Student: The target is 3-keto-L-gulonate-6-phosphate decarboxylase ulaD from Actinomycetes.

Target sequence: MRPRLQVAVDNPDLVSALSALNRAEPAVDVIECGTILIIAEGLRAVREIRALYPGKTILADVRIAEAGSLISRHCFEAGATWVSCVSGASLATIGQVVKVAAEFGGEVQVELGESYDAERARAWRELGVGHVIVKRSRDREAAGDLSWGPDDLARISELAGLGFTVTITGGIKAAELGAFAGAPVGVVIAGRSIMGARDPLAAAQELQEAIGRTWP

Starting minibinder sequence: GAEQLREAAERYRDDDEMLYFIYVLLAGIAAQPDEDLDPEEREEKRAAEEILGELYERFGRRYEEDERRR

Here is the predicted structure of the unmutated complex.
């Protein structure tokens, strides 16, 4: 299956965000209202983006750790399709967020920590979490190791086998996507490479083309 | 970045409901372990922790009570 392209919108205000997003939007499948944008603009950011793109999948990247049913409800009421939780949130909190999501036909995304814990991932899946994010290793990246290796691909395959839609992120460029050939990736995140490009539409199209080549 | 978090908290300092919303989001940022974060994200976490500390007398009890609700 061909992954969807998600654009991470981390602009500090809605005006600058929409300047680039309006151009890129035809070539992206998912719009992420980033944490910085939501903190700066409140849920108005989600409402405005939903109004502009009524049929688009929208993630509110609110990184729920606690108080999950209140925050998630506000996000879905504003028009979000997905909300995010941090991996450290308790199973009770994540379960509350999943229950709220179900009321709106929405979904919950959990970002994996550096250490993979299959038992906890199975618990999330049993609660009804549909999405996990796999990030480039921060410690290996700091040490100069930017590669995605066999252990990363095995993790992606295991998580997909549990029934998750697996998202990959971490400054992924079009040239790196070939390393994921045949891997059950569901979503690819790109942020500044699209939103900060001279031509955001062309940048998003280049990533879509690379996705199509990697998962024909 | 870290500067944007400080600017947002200052912008809404007199709006209790918006500032509480920001408080809850900052708590999510702060809950992430350092090993999961790149250097820029670690700076954001430090800023979030500082702002949470400054706002604890206003919102800490409310936040703890909201966490216990189902």
């Amino acid at each position: 299956m061909r992954p969807r392209l998600q654009v991470a919108v981390d602009n500090p205000d809605l005006v600058s965000a929409l300047s680039a997003l309006n151009r890129a939007e035809p070539a992206v499948d998912v719009i992420e209202c980033g944490t910085i944008l939501i903190i700066a603009e409140g849920l108005r950011a989600v409402r405005e983006i939903r109004a502009l793109y009524p049929g688009k999948t929208i993630l509110a990247d609110v990184r729920i750790a606690e108080a999950g049913s209140l925050i998630s409800r506000h996000c879905f009421e504003a028009g979000a399709t997905w909300v995010s939780c941090v991996s450290g949130a308790s199973l009770a909190t994540i379960g509350q967020v999943v229950k709220v999501a179900a009321e709106f036909g929405g979904e919950v995304q959990v970002e994996l920590g550096e250490s993979y814990d299959a038992e906890r991932a199975r618990a999330w899946r049993e609660l009804g979490v549909g999405h996990v994010i796999v990030k480039r290793s921060r410690d290996r990246e700091a040490a100069g190791d930017l590669s995605w290796g066999p252990d990363d691909l095995a993790r992606i395959s295991e998580l997909a086998g549990l029934g998750f839609t697996v998202t990959i992120t971490g400054g992924i460029k079009a040239a790196e996507l070939g390393a994921f050939a045949g891997a059950p990736v569901g979503v690819v995140i790109a942020g500044r490479s699209i939103m900060g490009a001279r031509d955001p539409l062309a940048a998003a199209q280049e990533l879509q083309e690379a996705i199509g080549r990697t998962w024909p | 970045g870290a500067e944007q978090l400080r600017e947002a908290a200052e912008r809404y300092r007199d709006d209790d409901e918006m500032l509480y919303f920001i408080y809850v989001l900052l708590a999510g940022i702060a809950a992430q372990p350092d090993e999961d974060l790149d250097p820029e994200e670690r700076e954001e976490k430090r800023a979030a922790e500082e702002i949470l500390g400054e706002l604890y007398e206003r919102f800490g009890r409310r936040y703890e009570e909201d966490e216990r609700r189902r």

All structures and binding outcomes discussed here are computed predictions rather than measurements. What does the replacement M18Q do to the binder?

Tutor: Predicted affinity decreases. M18, in the binder's second helix, rests against target G42, whereas glutamine only grazes target I38, I39, E41 and G42. Binder F21 and L25 also lose some packing. A polar amide probably suits this largely nonpolar patch less well. The starting design remains the parent sequence, the best so far and the basis for the next step.

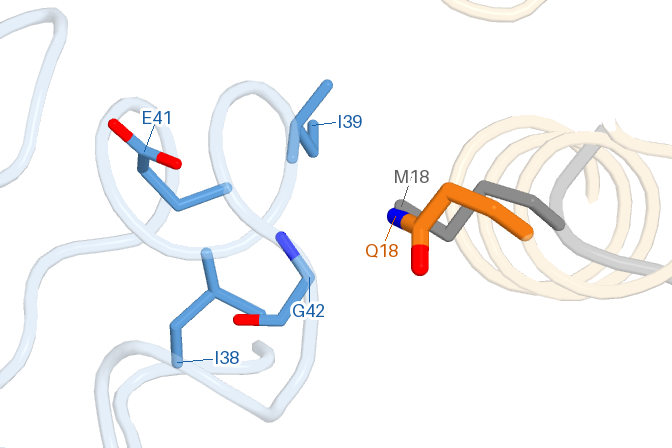
M18Q near target I38, I39, E41 and G42, with the old side chain gray, the new one orange and target residues blue. Only one of the repeated predictions is pictured each time, with dashes for its possible hydrogen bonds; some don't hold up in repeat predictions, and the text doesn't count them.

Student: What about L37K, in the loop after the second helix?

Tutor: The calculation strongly disfavors it. Leucine only brushes target R138, and with lysine the binder has no reliable placement. Repulsion between lysine and arginine is conceivable, but so faint a contact explains little.

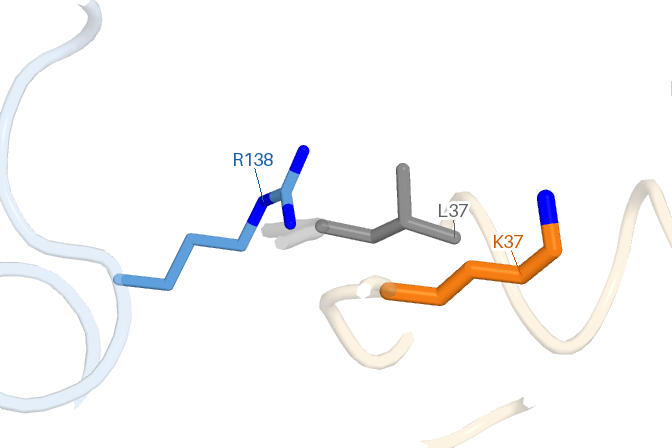
L37K beside target R138.

Student: How does Q32K fare in the same loop?

Tutor: Predicted affinity decreases sharply. Q32 lies against target V86, while the lysine variant has no dependable bound arrangement. A full charge may be harder to accommodate beside valine than a neutral amide.

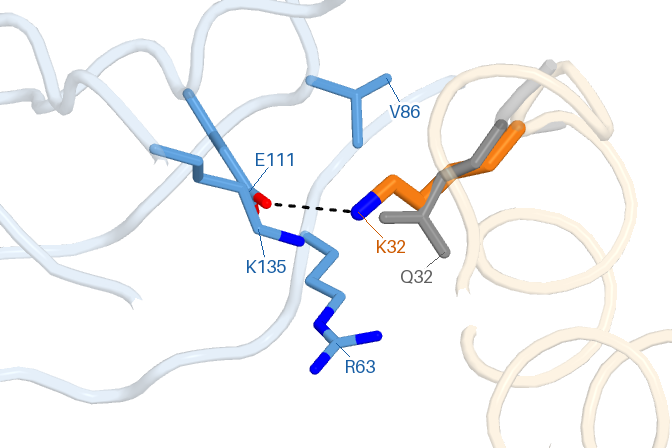
Q32K with target R63, V86, E111 and K135.

Student: And the loop replacement D36W?

Tutor: The modelled interaction gets much weaker. Despite the nearby negative charge of target E114, D36 hydrogen bonds to that residue's backbone, sits against target G113, and uses its own backbone to bond with target K135. Tryptophan gives all this up for a glancing touch on target S87. Its bulky ring probably cannot fit where the short aspartate does.

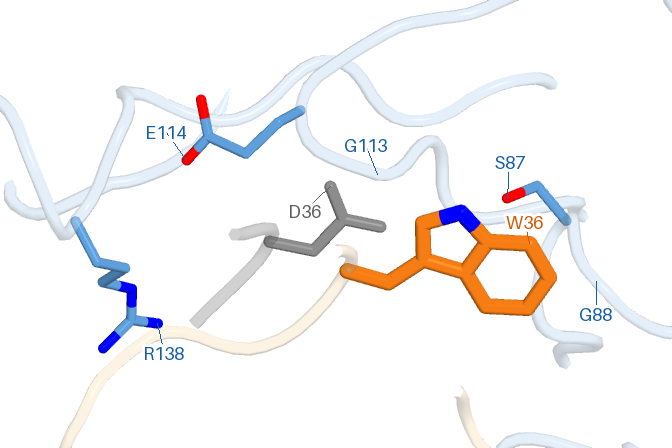
D36W with target S87, G113, E114 and R138.

Student: What happens with F21H in the second helix?

Tutor: It is predicted to destabilize the complex greatly. Phenylalanine nestles among target I38, G42, L43 and I71, and histidine leaves the binder's position uncertain. This hydrophobic surface likely offers little to a ring whose nitrogens need hydrogen bond partners.

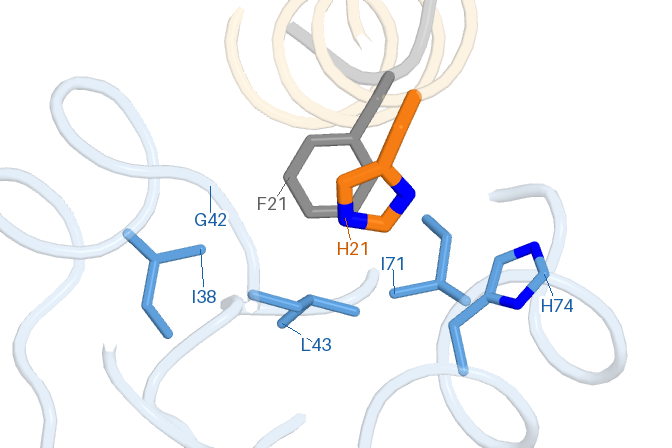
F21H among target I38, G42, L43, I71 and H74.

Student: Back in the loop, what does L37V do?

Tutor: Predicted affinity decreases steeply. The light touch of leucine on target R138 gives way to a complex with no trustworthy geometry. Valine is uncharged, so repulsion cannot be a shared explanation at this position. Leucine may help shape the loop, though the contacts do not establish that.

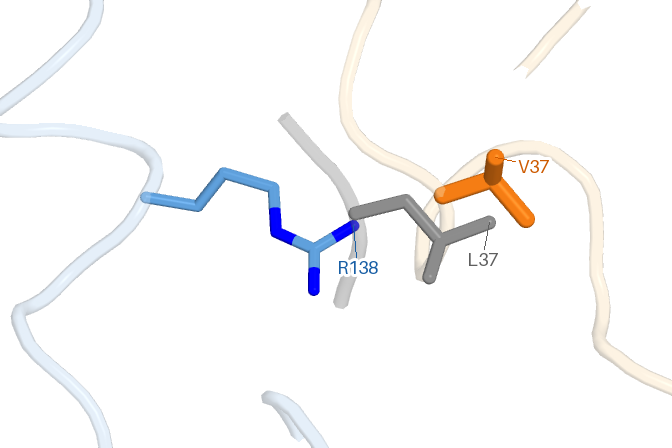
L37V beside target R138.

Student: What comes of A27V, in the second helix?

Tutor: This step is strongly disfavored by the calculation. Alanine scarcely reaches target A65, and the valine variant cannot be placed with confidence. Valine is bulkier and less suited to helices, so crowding or helix strain is possible, but the contacts leave the cause open.

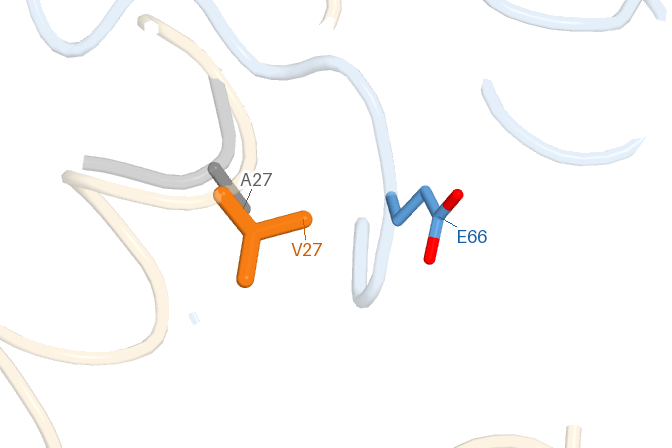
A27V near target E66.

Student: And R69L, near the end of the third helix?

Tutor: The modelled interaction gets weaker. Arginine has no consistent partner, while leucine settles against target A67 and L70. The binder shifts, and its D38 and E40 gain salt bridges to target R138. However, binder F21 loses target G42, and binder L25 loses target I38 and I39. The new contacts apparently fail to repay the lost hydrophobic packing.

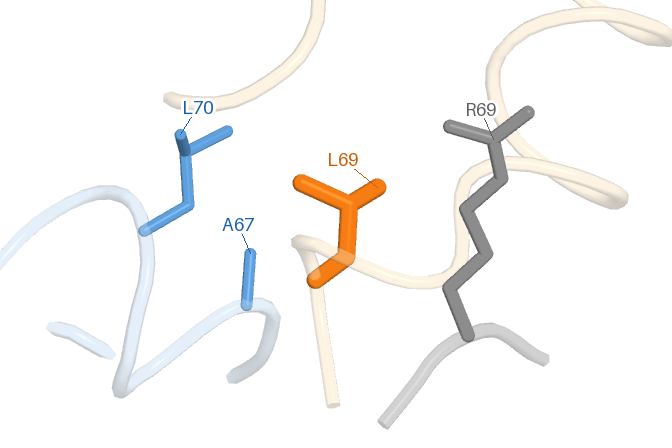
R69L with target A67 and L70, the old binder overlaid on the new pose.

Student: What does F21L do in the second helix?

Tutor: Predicted affinity increases. Leucine keeps phenylalanine's contacts with target G42 and I71 but gives up I38 and L43, so added contact does not explain the gain. A smaller side chain that stays nonpolar, unlike histidine, may sit more comfortably here. F21L enters the parent sequence.

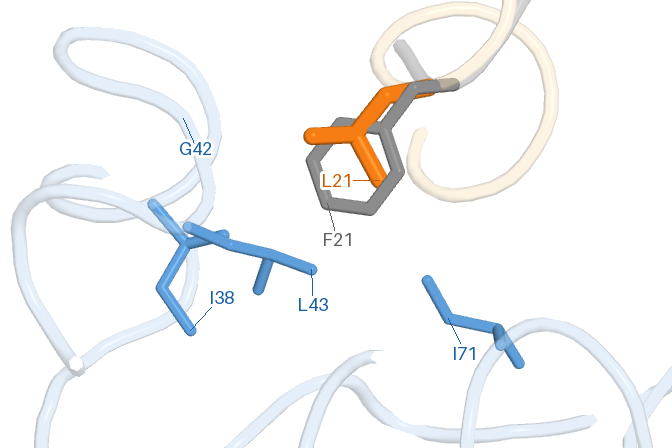
F21L among target I38, G42, L43 and I71.

Student: How about Y63H, in the third helix?

Tutor: It is predicted to destabilize the complex severely. Tyrosine hydrogen bonds to target E66 and leans on both E66 and A67. Histidine retains the E66 contacts but loses A67. The binder moves, and although some contacts form elsewhere, its Y12 bonds to the backbone of target E41 instead of A40, and its L25 leaves target I38 and I39. The longer tyrosine may help hold the binder's orientation.

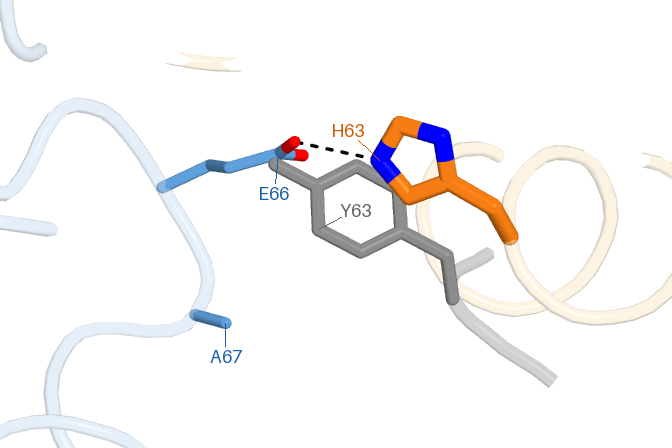
Y63H beside target E66 and A67.

Student: What is the outcome of D66P in that helix?

Tutor: Predicted affinity decreases greatly. Both side chains merely skim target L70, but the binder repositions, separating its I29 from target T35 and its E67 from target E66. Proline lacks the backbone hydrogen used in helical bonding, so a distorted helix is a plausible cause.

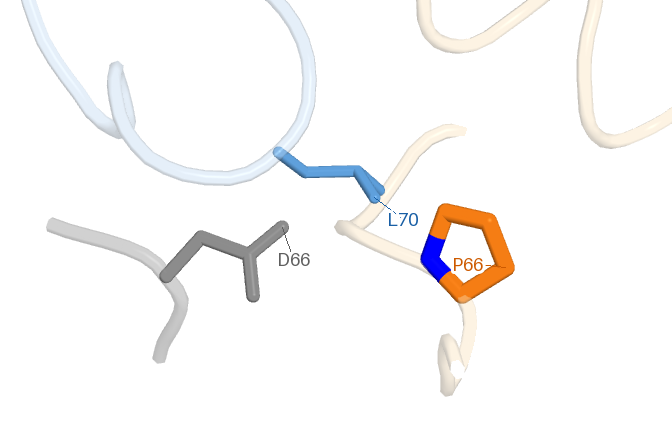
D66P near target L70, the old binder overlaid on the new pose.

Student: And R11L, in the first helix?

Tutor: The calculation disfavors it heavily. R11 hydrogen bonds to the backbone of target A40, and no convincing bound arrangement emerges with leucine. Its hydrocarbon side chain cannot make that bond, which may be needed to position the first helix.

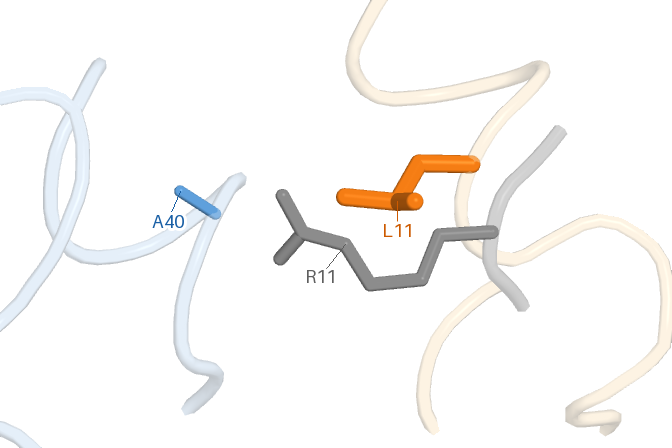
R11L beside target A40.

Student: What does L21Y give in the second helix?

Tutor: The modelled interaction gets far weaker. Leucine touches target G42 and I71, whereas tyrosine leaves the placement unresolved. Taken with histidine and phenylalanine, this suggests that the patch tolerates a nonpolar ring, prefers leucine and accommodates polar rings poorly.

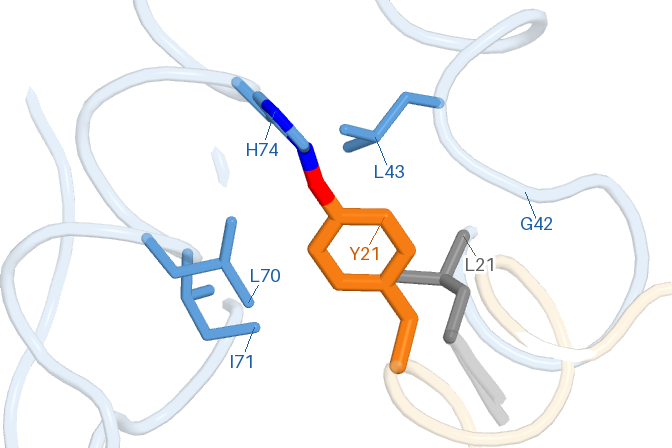
L21Y among target G42, L43, L70, I71 and H74.

Student: How does the loop respond to L37Q?

Tutor: Predicted affinity decreases by a wide margin. As with lysine and valine, replacing the leucine that grazes target R138 leaves no reliable complex. Charged, branched nonpolar and neutral polar replacements all fare badly, suggesting a role for leucine's shape that its target contacts do not reveal.

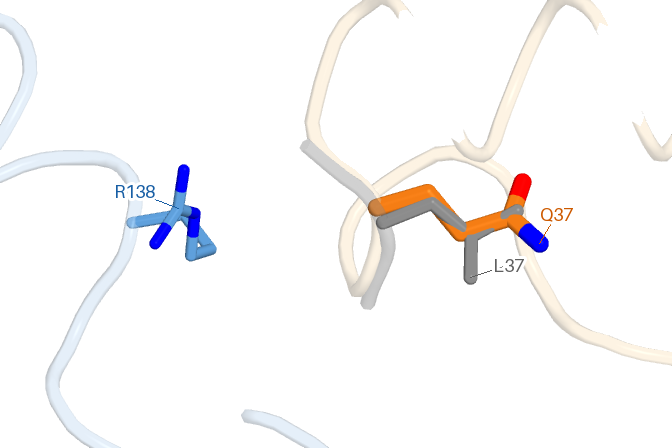
L37Q beside target R138.

Student: What about R70Q, at the binder's tail?

Tutor: This step is favored by the calculation. Arginine rests only on target Q96. Glutamine keeps that contact, adds packing with target A67 and T93, and hydrogen bonds to T93 and the backbone of target G68. Its shorter amide can both donate and accept hydrogen bonds, which seems to suit this polar site. The parent sequence now carries F21L and R70Q.

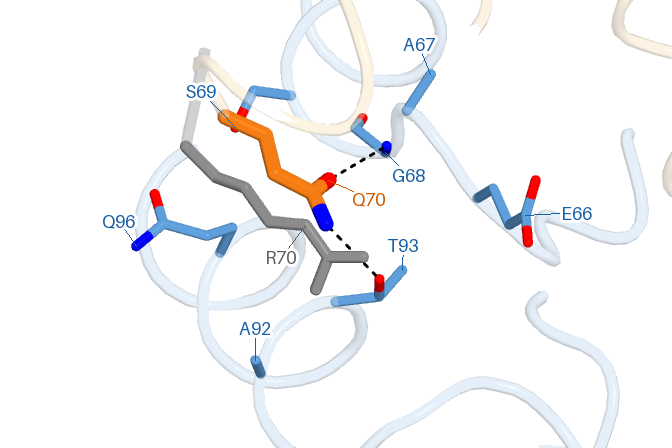
R70Q with target A67, G68, T93 and Q96.

Student: What does Y63H do in this parent sequence?

Tutor: The modelled interaction again gets much weaker. This time histidine loses tyrosine's hydrogen bond to target E66 and hardly reaches E66 or A67. Binder L21, L25 and Q32 also lose contacts with target G42, I38 and R63, respectively. Tyrosine's reach appears to matter in both backgrounds.

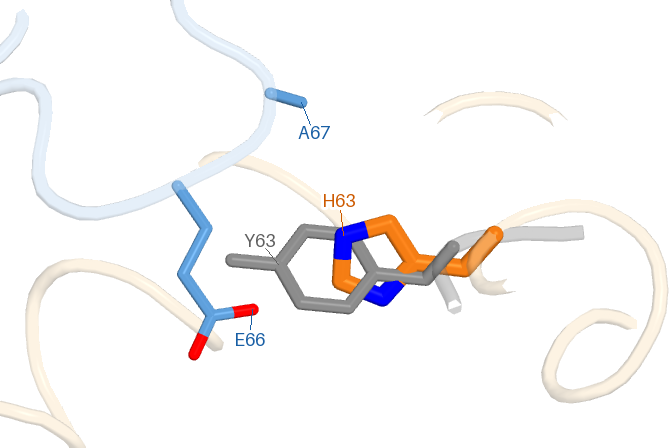
Y63H with target E66 and A67.

Student: And E35Y, in the loop after the second helix?

Tutor: It is predicted to destabilize the complex substantially. Glutamate lightly touches target E114, and tyrosine makes only faint contact with target E114, S115 and R138. Next door, binder D36 loses its backbone hydrogen bond to target K135, so the ring may disturb the loop while adding little packing.

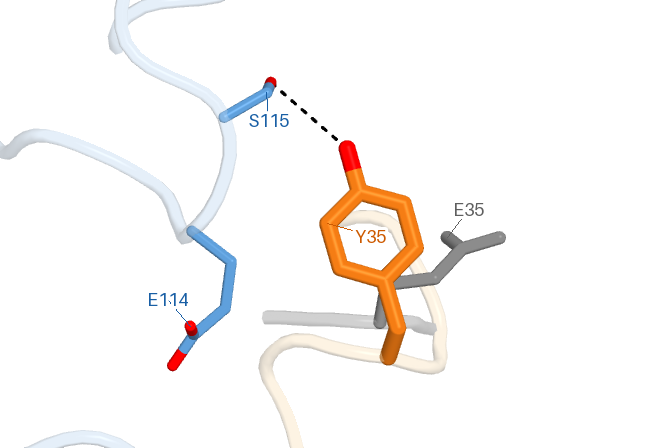
E35Y near target E114 and S115.

Student: What happens with E67D, in the third helix?

Tutor: Predicted affinity increases. Like glutamate, aspartate lies against target E66 and hydrogen bonds to the backbone of target A67, but it also packs against A67. The like charge of E66 remains close, so a snugger fit is a likelier explanation than relief of repulsion. E67D joins the parent sequence.

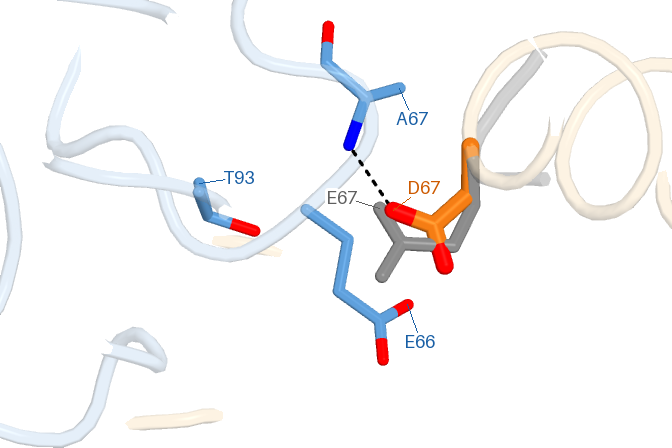
E67D with target E66, A67 and T93.

Student: Which design comes out best overall?

Tutor: The one carrying F21L, E67D and R70Q. The calculation favors it far above the start, and its interface is predicted with confidence.

Final sequence: GAEQLREAAERYRDDDEMLYLIYVLLAGIAAQPDEDLDPEEREEKRAAEEILGELYERFGRRYEEDDRRQ

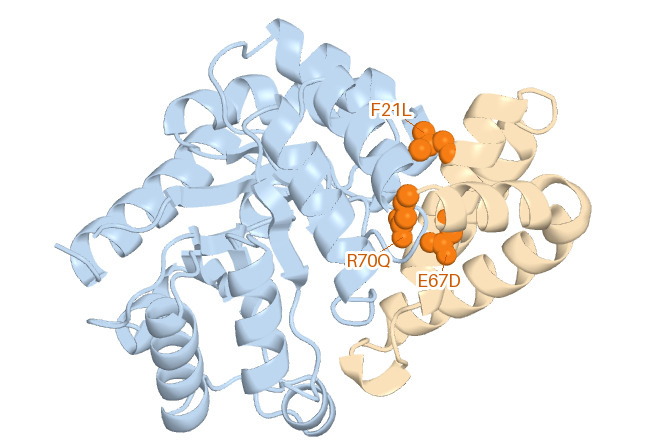
The whole final complex, with the target pale blue, the binder pale orange and the side chains changed by F21L, E67D and R70Q as orange spheres.

Student: So what does this target want from a binder?

Tutor: The predictions favor nonpolar side chains at binder L5, A8, M18, L21, I22, V24, L25 and I29, covering target T35, I38, I39, G42, V62 and I71. Leucine is the preferred residue of those tried at binder position 21. Alongside this patch, binder R11 and Y12 supply hydrogen bonds to the backbone of target A40.

In the loop, they favor keeping binder Q32 to bond with target R63, the compact D36 to bond with target E114, K135 and R138, and E35 and L37 on either side of it. Nearby, binder E41 forms a salt bridge with target R138. Toward the tail, they favor tyrosine at 63 against target E66, a short aspartate at 67 against target A67, and glutamine at 70 bonding with target G68 and T93.

They disfavor polar replacements at binder positions 18 and 21, lysine at 32, large rings at 35 and 36, valine at 27, proline at 66, and shorter side chains at 11 and 63. They also count against new peripheral contacts, such as those of leucine at 69, that come at the expense of the central hydrophobic packing.